User: What does the starting design look like, and how does it sit on its target, a terpenoid synthase from Mycena?

Target: MSTSPEYVTCIQRLLTEIGYRHESFPPYDVDYWGPFHVWMLNTLGPTSSWTEKQLAELEHSAGGVIERSYPHASTQVKLLFAKLTAIAILIDDSIEDEVVYEQIVQFSQRLYRGEAQQTGMLALYHATIQLRHRRPVYSRRPRIKTYRSQDTSKPFQISHSTSRS

Starting binder: MTEEEKKKLKIELRKALFSEFFSKQFDAQYKFGQKNKGMSDEAVDAILDLFIDLMIEVNDDLKKVDEAFDQ

Model: All structures and binding effects here are computed predictions, not measurements. The binder has 71 residues, with two helices lying against a largely helical site. Its F18, F22, L48, F51 and M55 cover hydrophobic target residues, including F81, L84, I91, F107 and I129. Its R14, K15 and D45 form salt bridges with target E98, E96 and R134.

User: I'm thinking about I47F with M55I for the binder. Worth it?

Model: Probably not; binding is predicted to fall sharply. F47 keeps target F81 but loses F156, while I55 keeps F107 and Y125 and adds S108. The binder shifts, breaking its Q25 hydrogen bond to target Y125. The new shapes may fit poorly, though either swap could be responsible.

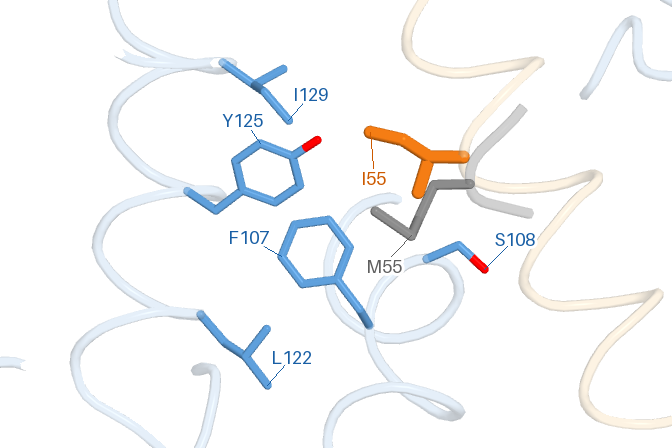
M55I near target F107, S108 and Y125, with the old side chain gray, the new one orange and target residues blue. Here and below, any dashes link polar atoms that lie close in one sampled model; the text goes by what most predictions agree on, which may be fewer bonds.

User: Any binding benefit from F18Y with E57V?

Model: None. The pair is a major predicted liability, leaving no reliable pose. F18 lies against target I91, D92 and I95, where an added hydroxyl may be hard to accommodate. E57 only grazes target R164.

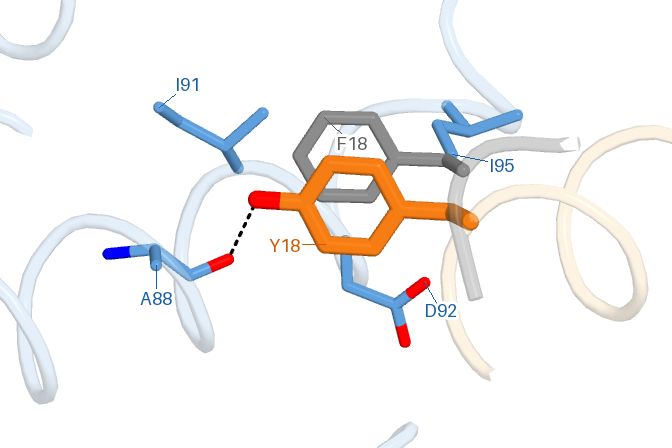
F18Y beside target I91, D92 and I95.

User: Should I expect E42R with D49H to leave binding intact, or change it?

Model: Change it, much for the worse, in a prediction that cannot place the binder confidently. D49 hydrogen-bonds to target H133, and E42 brushes R134. Removing two acids and adding an arginine probably suits this arginine-rich stretch badly.

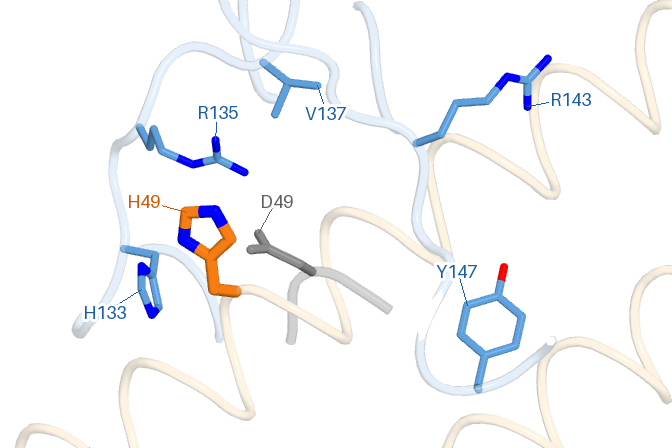
D49H near target H133, R135 and R143.

User: If we swap in D53S and E57V, does the binder hold on any differently?

Model: Yes, its predicted hold weakens. D53 skims target R143 and I144, whereas S53 has no lasting partner; position 57 trades a faint contact with target R164 for others with Y147 and R148. The pose moves. Such marginal contacts explain little, though lost negative charge may matter.

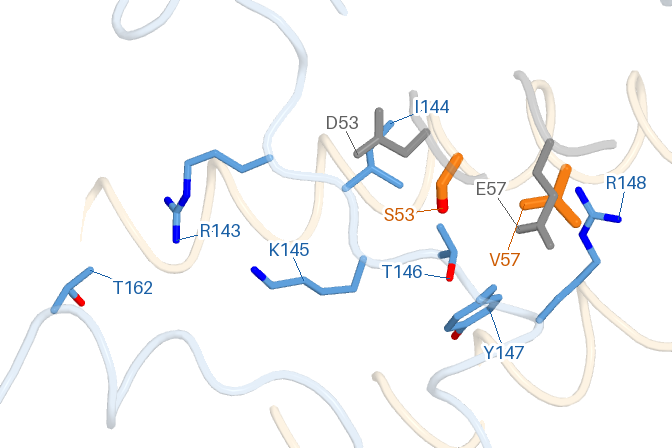
D53S and E57V near target R143, I144, Y147 and R148.

User: Is K15L with A46Y worth it?

Model: Probably not; predicted binding drops steeply, with no dependable pose. Leucine cannot reproduce K15's salt bridge to target E96, and tyrosine may be too bulky where A46 meets target P155.

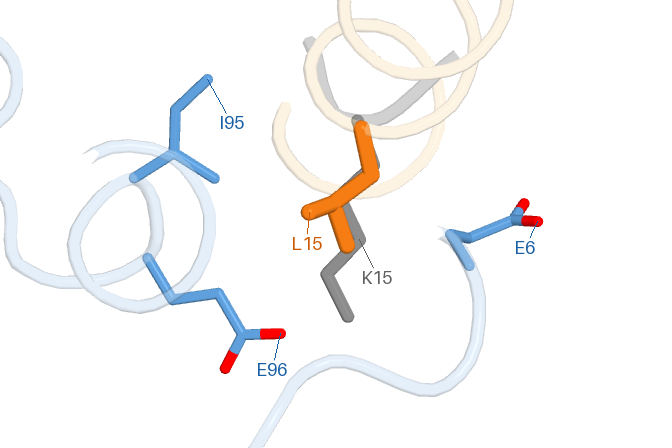
K15L beside target I95 and E96.

User: Does binding benefit from F26H with A28K?

Model: No, a heavy loss is predicted, and the binder's placement becomes uncertain. F26 rests on target L14 and V65, greasy neighbors that may disfavor polar histidine. The other swap puts a long, charged chain where A28 just reaches target F156.

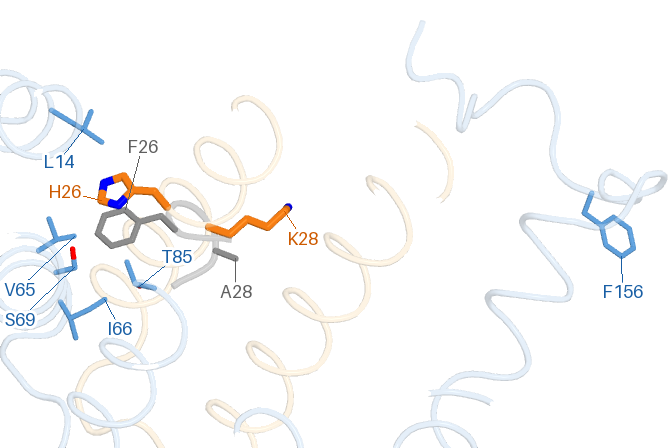
F26H and A28K near target L14, V65 and F156.

User: Would K31M with L48A leave binding intact?

Model: No, it is predicted to get far worse, with no convincing pose. K31 has no regular partner, but L48 nestles among target L80, I129, R132 and H133. Alanine would probably leave a gap there.

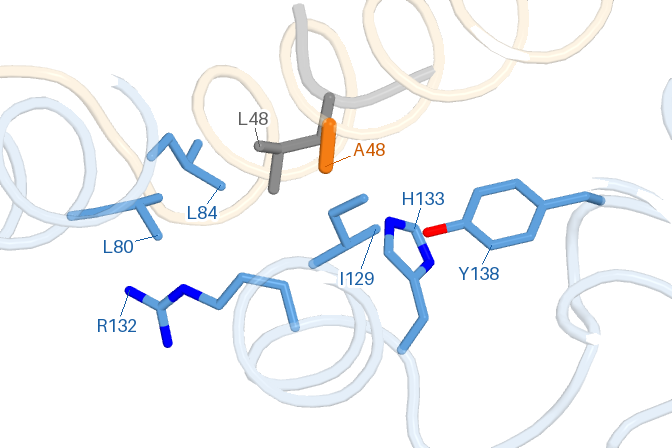
L48A among target L80, I129, R132 and H133.

User: With I11N and F51V, does the binder hold on differently?

Model: Yes, it is predicted to lose much of its hold. I11's contact with target E96 gives way to a glancing one with E98. F51 covers target F81 and L84, while V51 hardly reaches Y125 and I129. The binder shifts, plausibly because valine underfills that space.

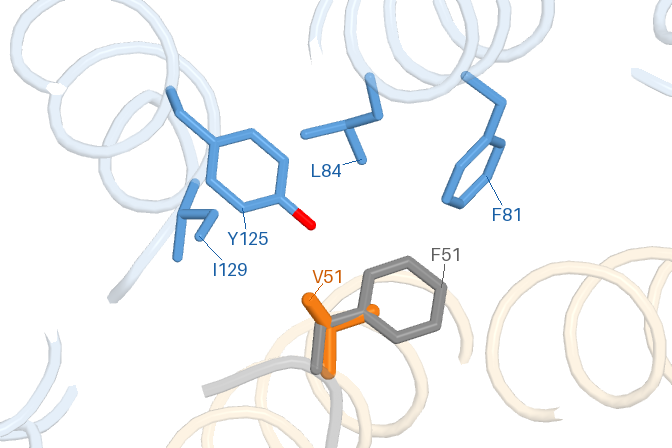
F51V near target F81, L84, Y125 and I129.

User: I'm considering L48Y with M55Q. Worth it?

Model: Probably not; a large fall is predicted, without a trustworthy pose. Tyrosine may crowd L48's niche by target L80 and I129, and glutamine brings a polar amide to M55's place against target F107 and Y125.

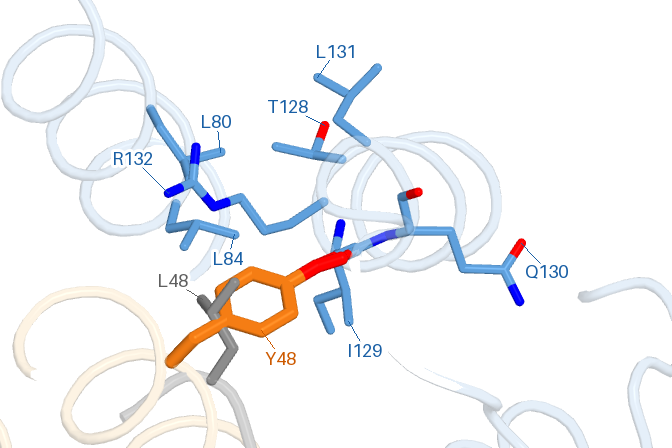
L48Y near target L80, I129 and R132.

User: Any benefit from Q29W with K63V?

Model: None. Predicted binding suffers badly, and no clear pose emerges. Q29 fits against target Y70 and F81 and hydrogen-bonds to T85, an arrangement tryptophan probably cannot copy. Valine also shortens the chain that reaches target V105 from position 63.

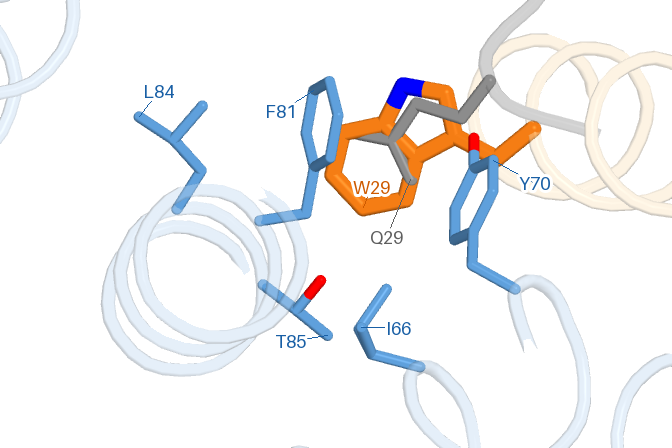
Q29W near target Y70, F81 and T85.

User: Should I expect Y30S with K37P to change binding?

Model: Yes, for the worse, by the prediction. Serine gives up Y30's contact with target I18, while P37 still touches target H72. The binder moves, and its Q34 loses a hydrogen bond to target S69's backbone. Either the missing ring or a stiffer loop could explain it.

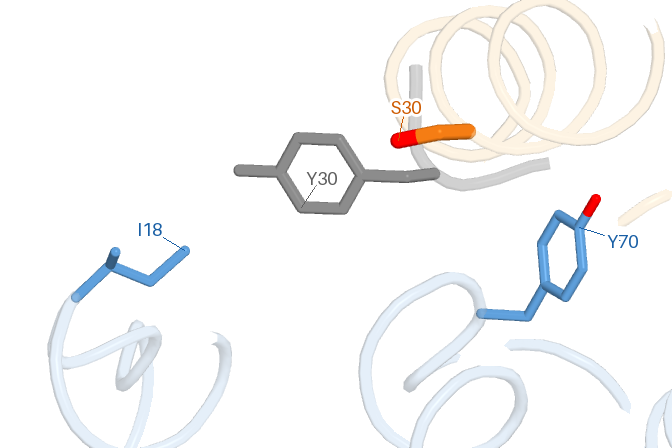
Y30S near target I18 and Y70.

User: If we swap in A46D and L62M, does the hold differ?

Model: Yes, the binder is predicted to hold on better. Position 46 trades contact with target P155 for a salt bridge to R135, although binder D45 loses its bridge to R134. Where L62 touches target Y101 and V105, flexible M62 reaches I95, Y101 and I104. Either swap may help, and this candidate becomes the parent sequence.

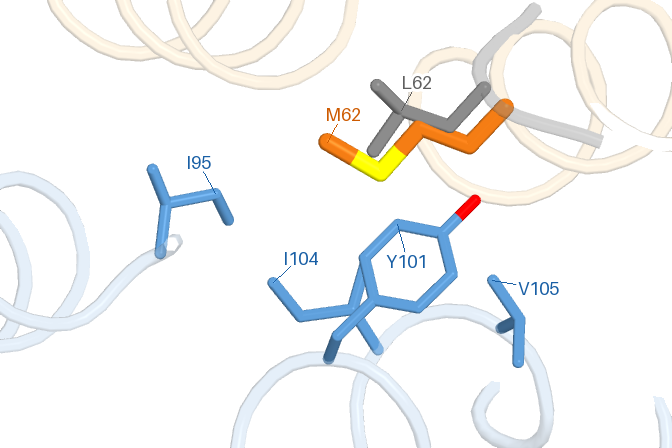
L62M among target I95, Y101, I104 and V105.

User: What about F21V with D46Q? Worth it?

Model: Probably not; predicted binding falls far below the parent sequence's. Neutral Q46 loses the bridge to target R135, and V21 loses F21's light touch on target A88 and Y125. The pose shifts. This fits a useful charge at 46, without isolating it.

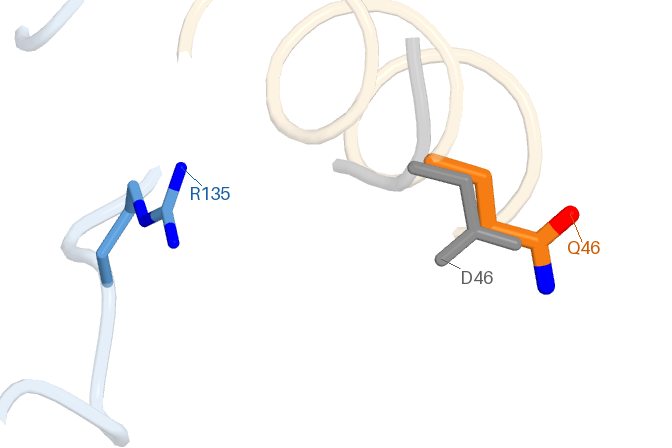
D46Q beside target R135.

User: Any binding benefit from F26M with K64E?

Model: Yes, a predicted benefit. F26 touches target L14, V65 and F156, whereas M26 settles against C10 and T85. Unlike histidine, methionine stays nonpolar, and its flexibility may help. Position 64 has no stable partner either way, though its charge could contribute. Both swaps join the parent sequence.

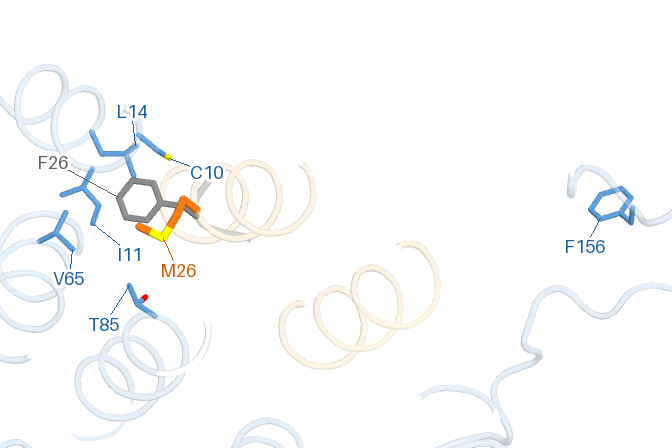
F26M near target C10, L14, V65 and T85.

User: Will I11L with I52E leave binding intact?

Model: No, it is predicted to worsen greatly. L11 keeps the contact with target E96. I52 lies against target F107, I129 and R140; E52 keeps I129, adds L111 and hydrogen-bonds to Q130. That bond may not repay placing a charge among hydrophobic residues.

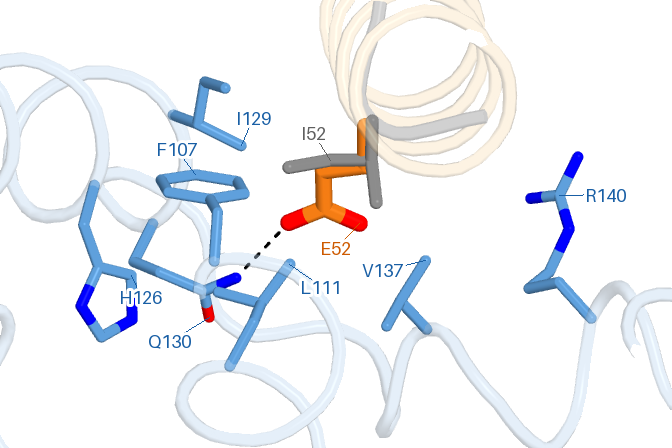
I52E near target F107, L111, I129 and Q130.

User: Does swapping in E57D and K63R alter the hold?

Model: Not really; the prediction is about the same as before. Position 57 gains a salt bridge to target R143, and R63 keeps lysine's contacts with target V105 while adding Q109. Both preserve charge, perhaps explaining the tolerance. The parent sequence stays unchanged.

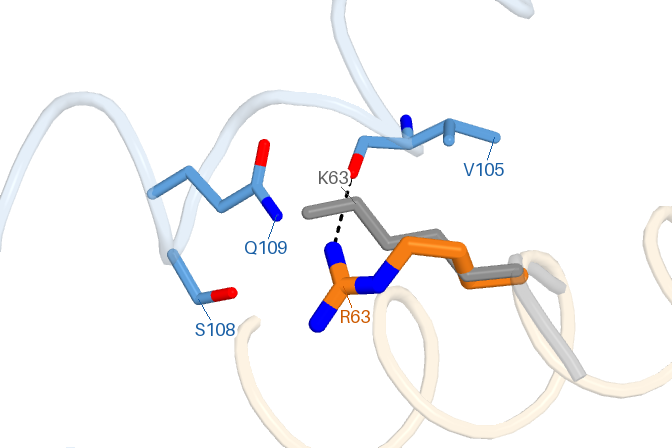
K63R near target V105 and Q109.

User: Is D49W with I56D worth trying?

Model: Probably not; a steep decline is predicted. W49 lies against target Y112, V137 and R140, but forfeits D49's hydrogen bond to H133 and bridges to R135 and R140. D56 hydrogen-bonds to target S108 but abandons I56's contacts with F107, L111 and R140. The binder shifts, and both positions seem chemically mismatched.

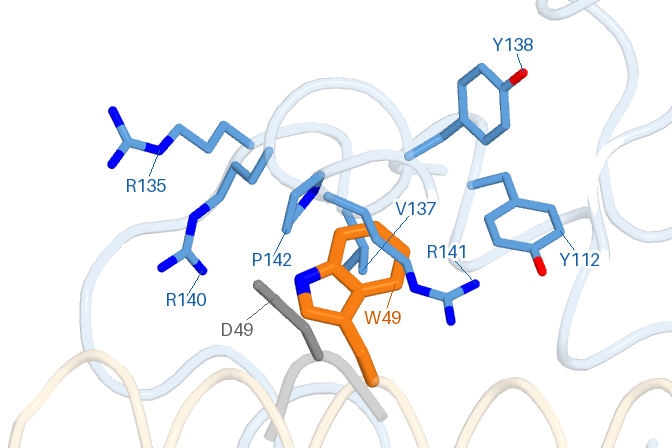
D49W near target Y112, R135, V137 and R140.

User: Any gain from F32Y with N59K?

Model: None. It's a severe predicted liability. Y32 loses F32's contact with target F81. N59 hydrogen-bonds to the target backbone at V105, F107 and S108, whereas K59 merely touches V105, and the pose moves. Lysine may be too long to sit so close.

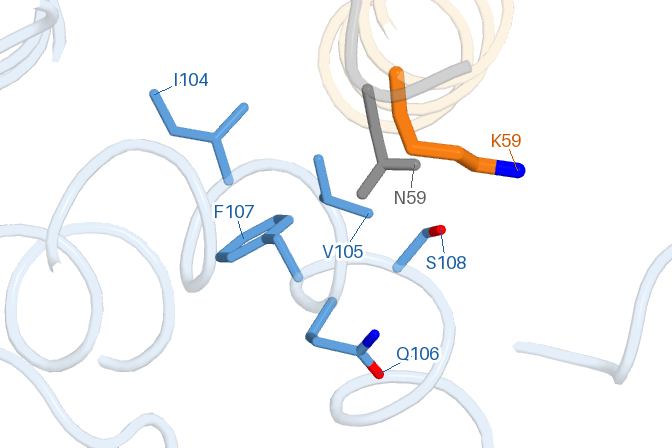
N59K beside target V105, F107 and S108.

User: Should I expect F18M with N59S to leave binding intact, or change it?

Model: Change it, for the better, in the prediction. M18 loses target I104 but keeps I91, D92 and I95, staying nonpolar where tyrosine adds a hydroxyl. S59 hydrogen-bonds to the target backbone at I104, V105 and S108, so a short polar chain seems sufficient. Neither swap earns sole credit, and both enter the parent sequence.

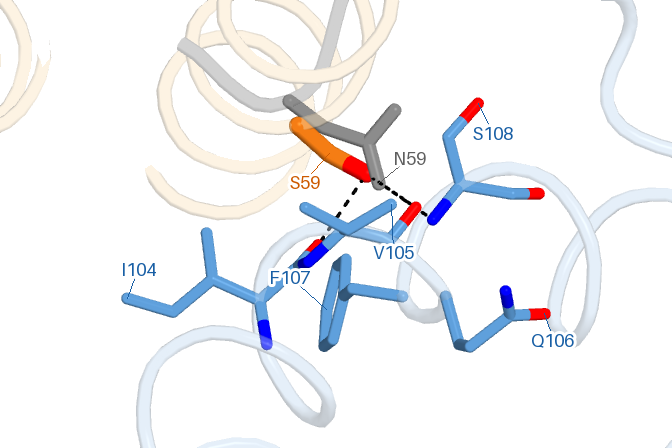
N59S beside target I104, V105 and S108.

User: Which design comes out best overall?

Model: That last candidate, carrying F18M, F26M, A46D, N59S, L62M and K64E. Its modelled interface is confident, and its predicted binding is far better than the starting design's.

Final binder: MTEEEKKKLKIELRKALMSEFFSKQMDAQYKFGQKNKGMSDEAVDDILDLFIDLMIEVSDDMKEVDEAFDQ

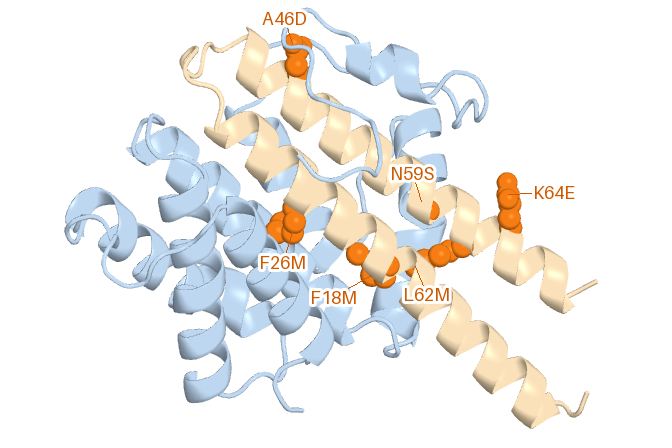
The final complex, with the target pale blue, the binder pale orange and side chains that differ from the start as orange spheres.

User: So what does this target want from a binder?

Model: With the caution that every swap comes paired, the predictions favor a well-fitted hydrophobic center. Binder F32, I47, L48, F51, I52, M55 and I56 cover target L80, F81, F107, L111 and I129. Flexible methionines suit position 18 by target I91 and I95, 26 by T85, and 62 by Y101 and I104.

Around that center, they favor complementary charges: binder acids at 41, 46, 49 and 53 facing target R132, R134, R135 and R140, and binder R14 and K15 facing target E98 and E96. Binder Q25 and Q29 supply hydrogen bonds to target Y125 and T85, while position 59 suits a small polar residue against the target backbone near S108.

They disfavor shrinking binder L48 or F51, adding bulk at 29, 48 or 59, putting polar or charged groups into hydrophobic contacts, and removing acids opposite the target's arginines.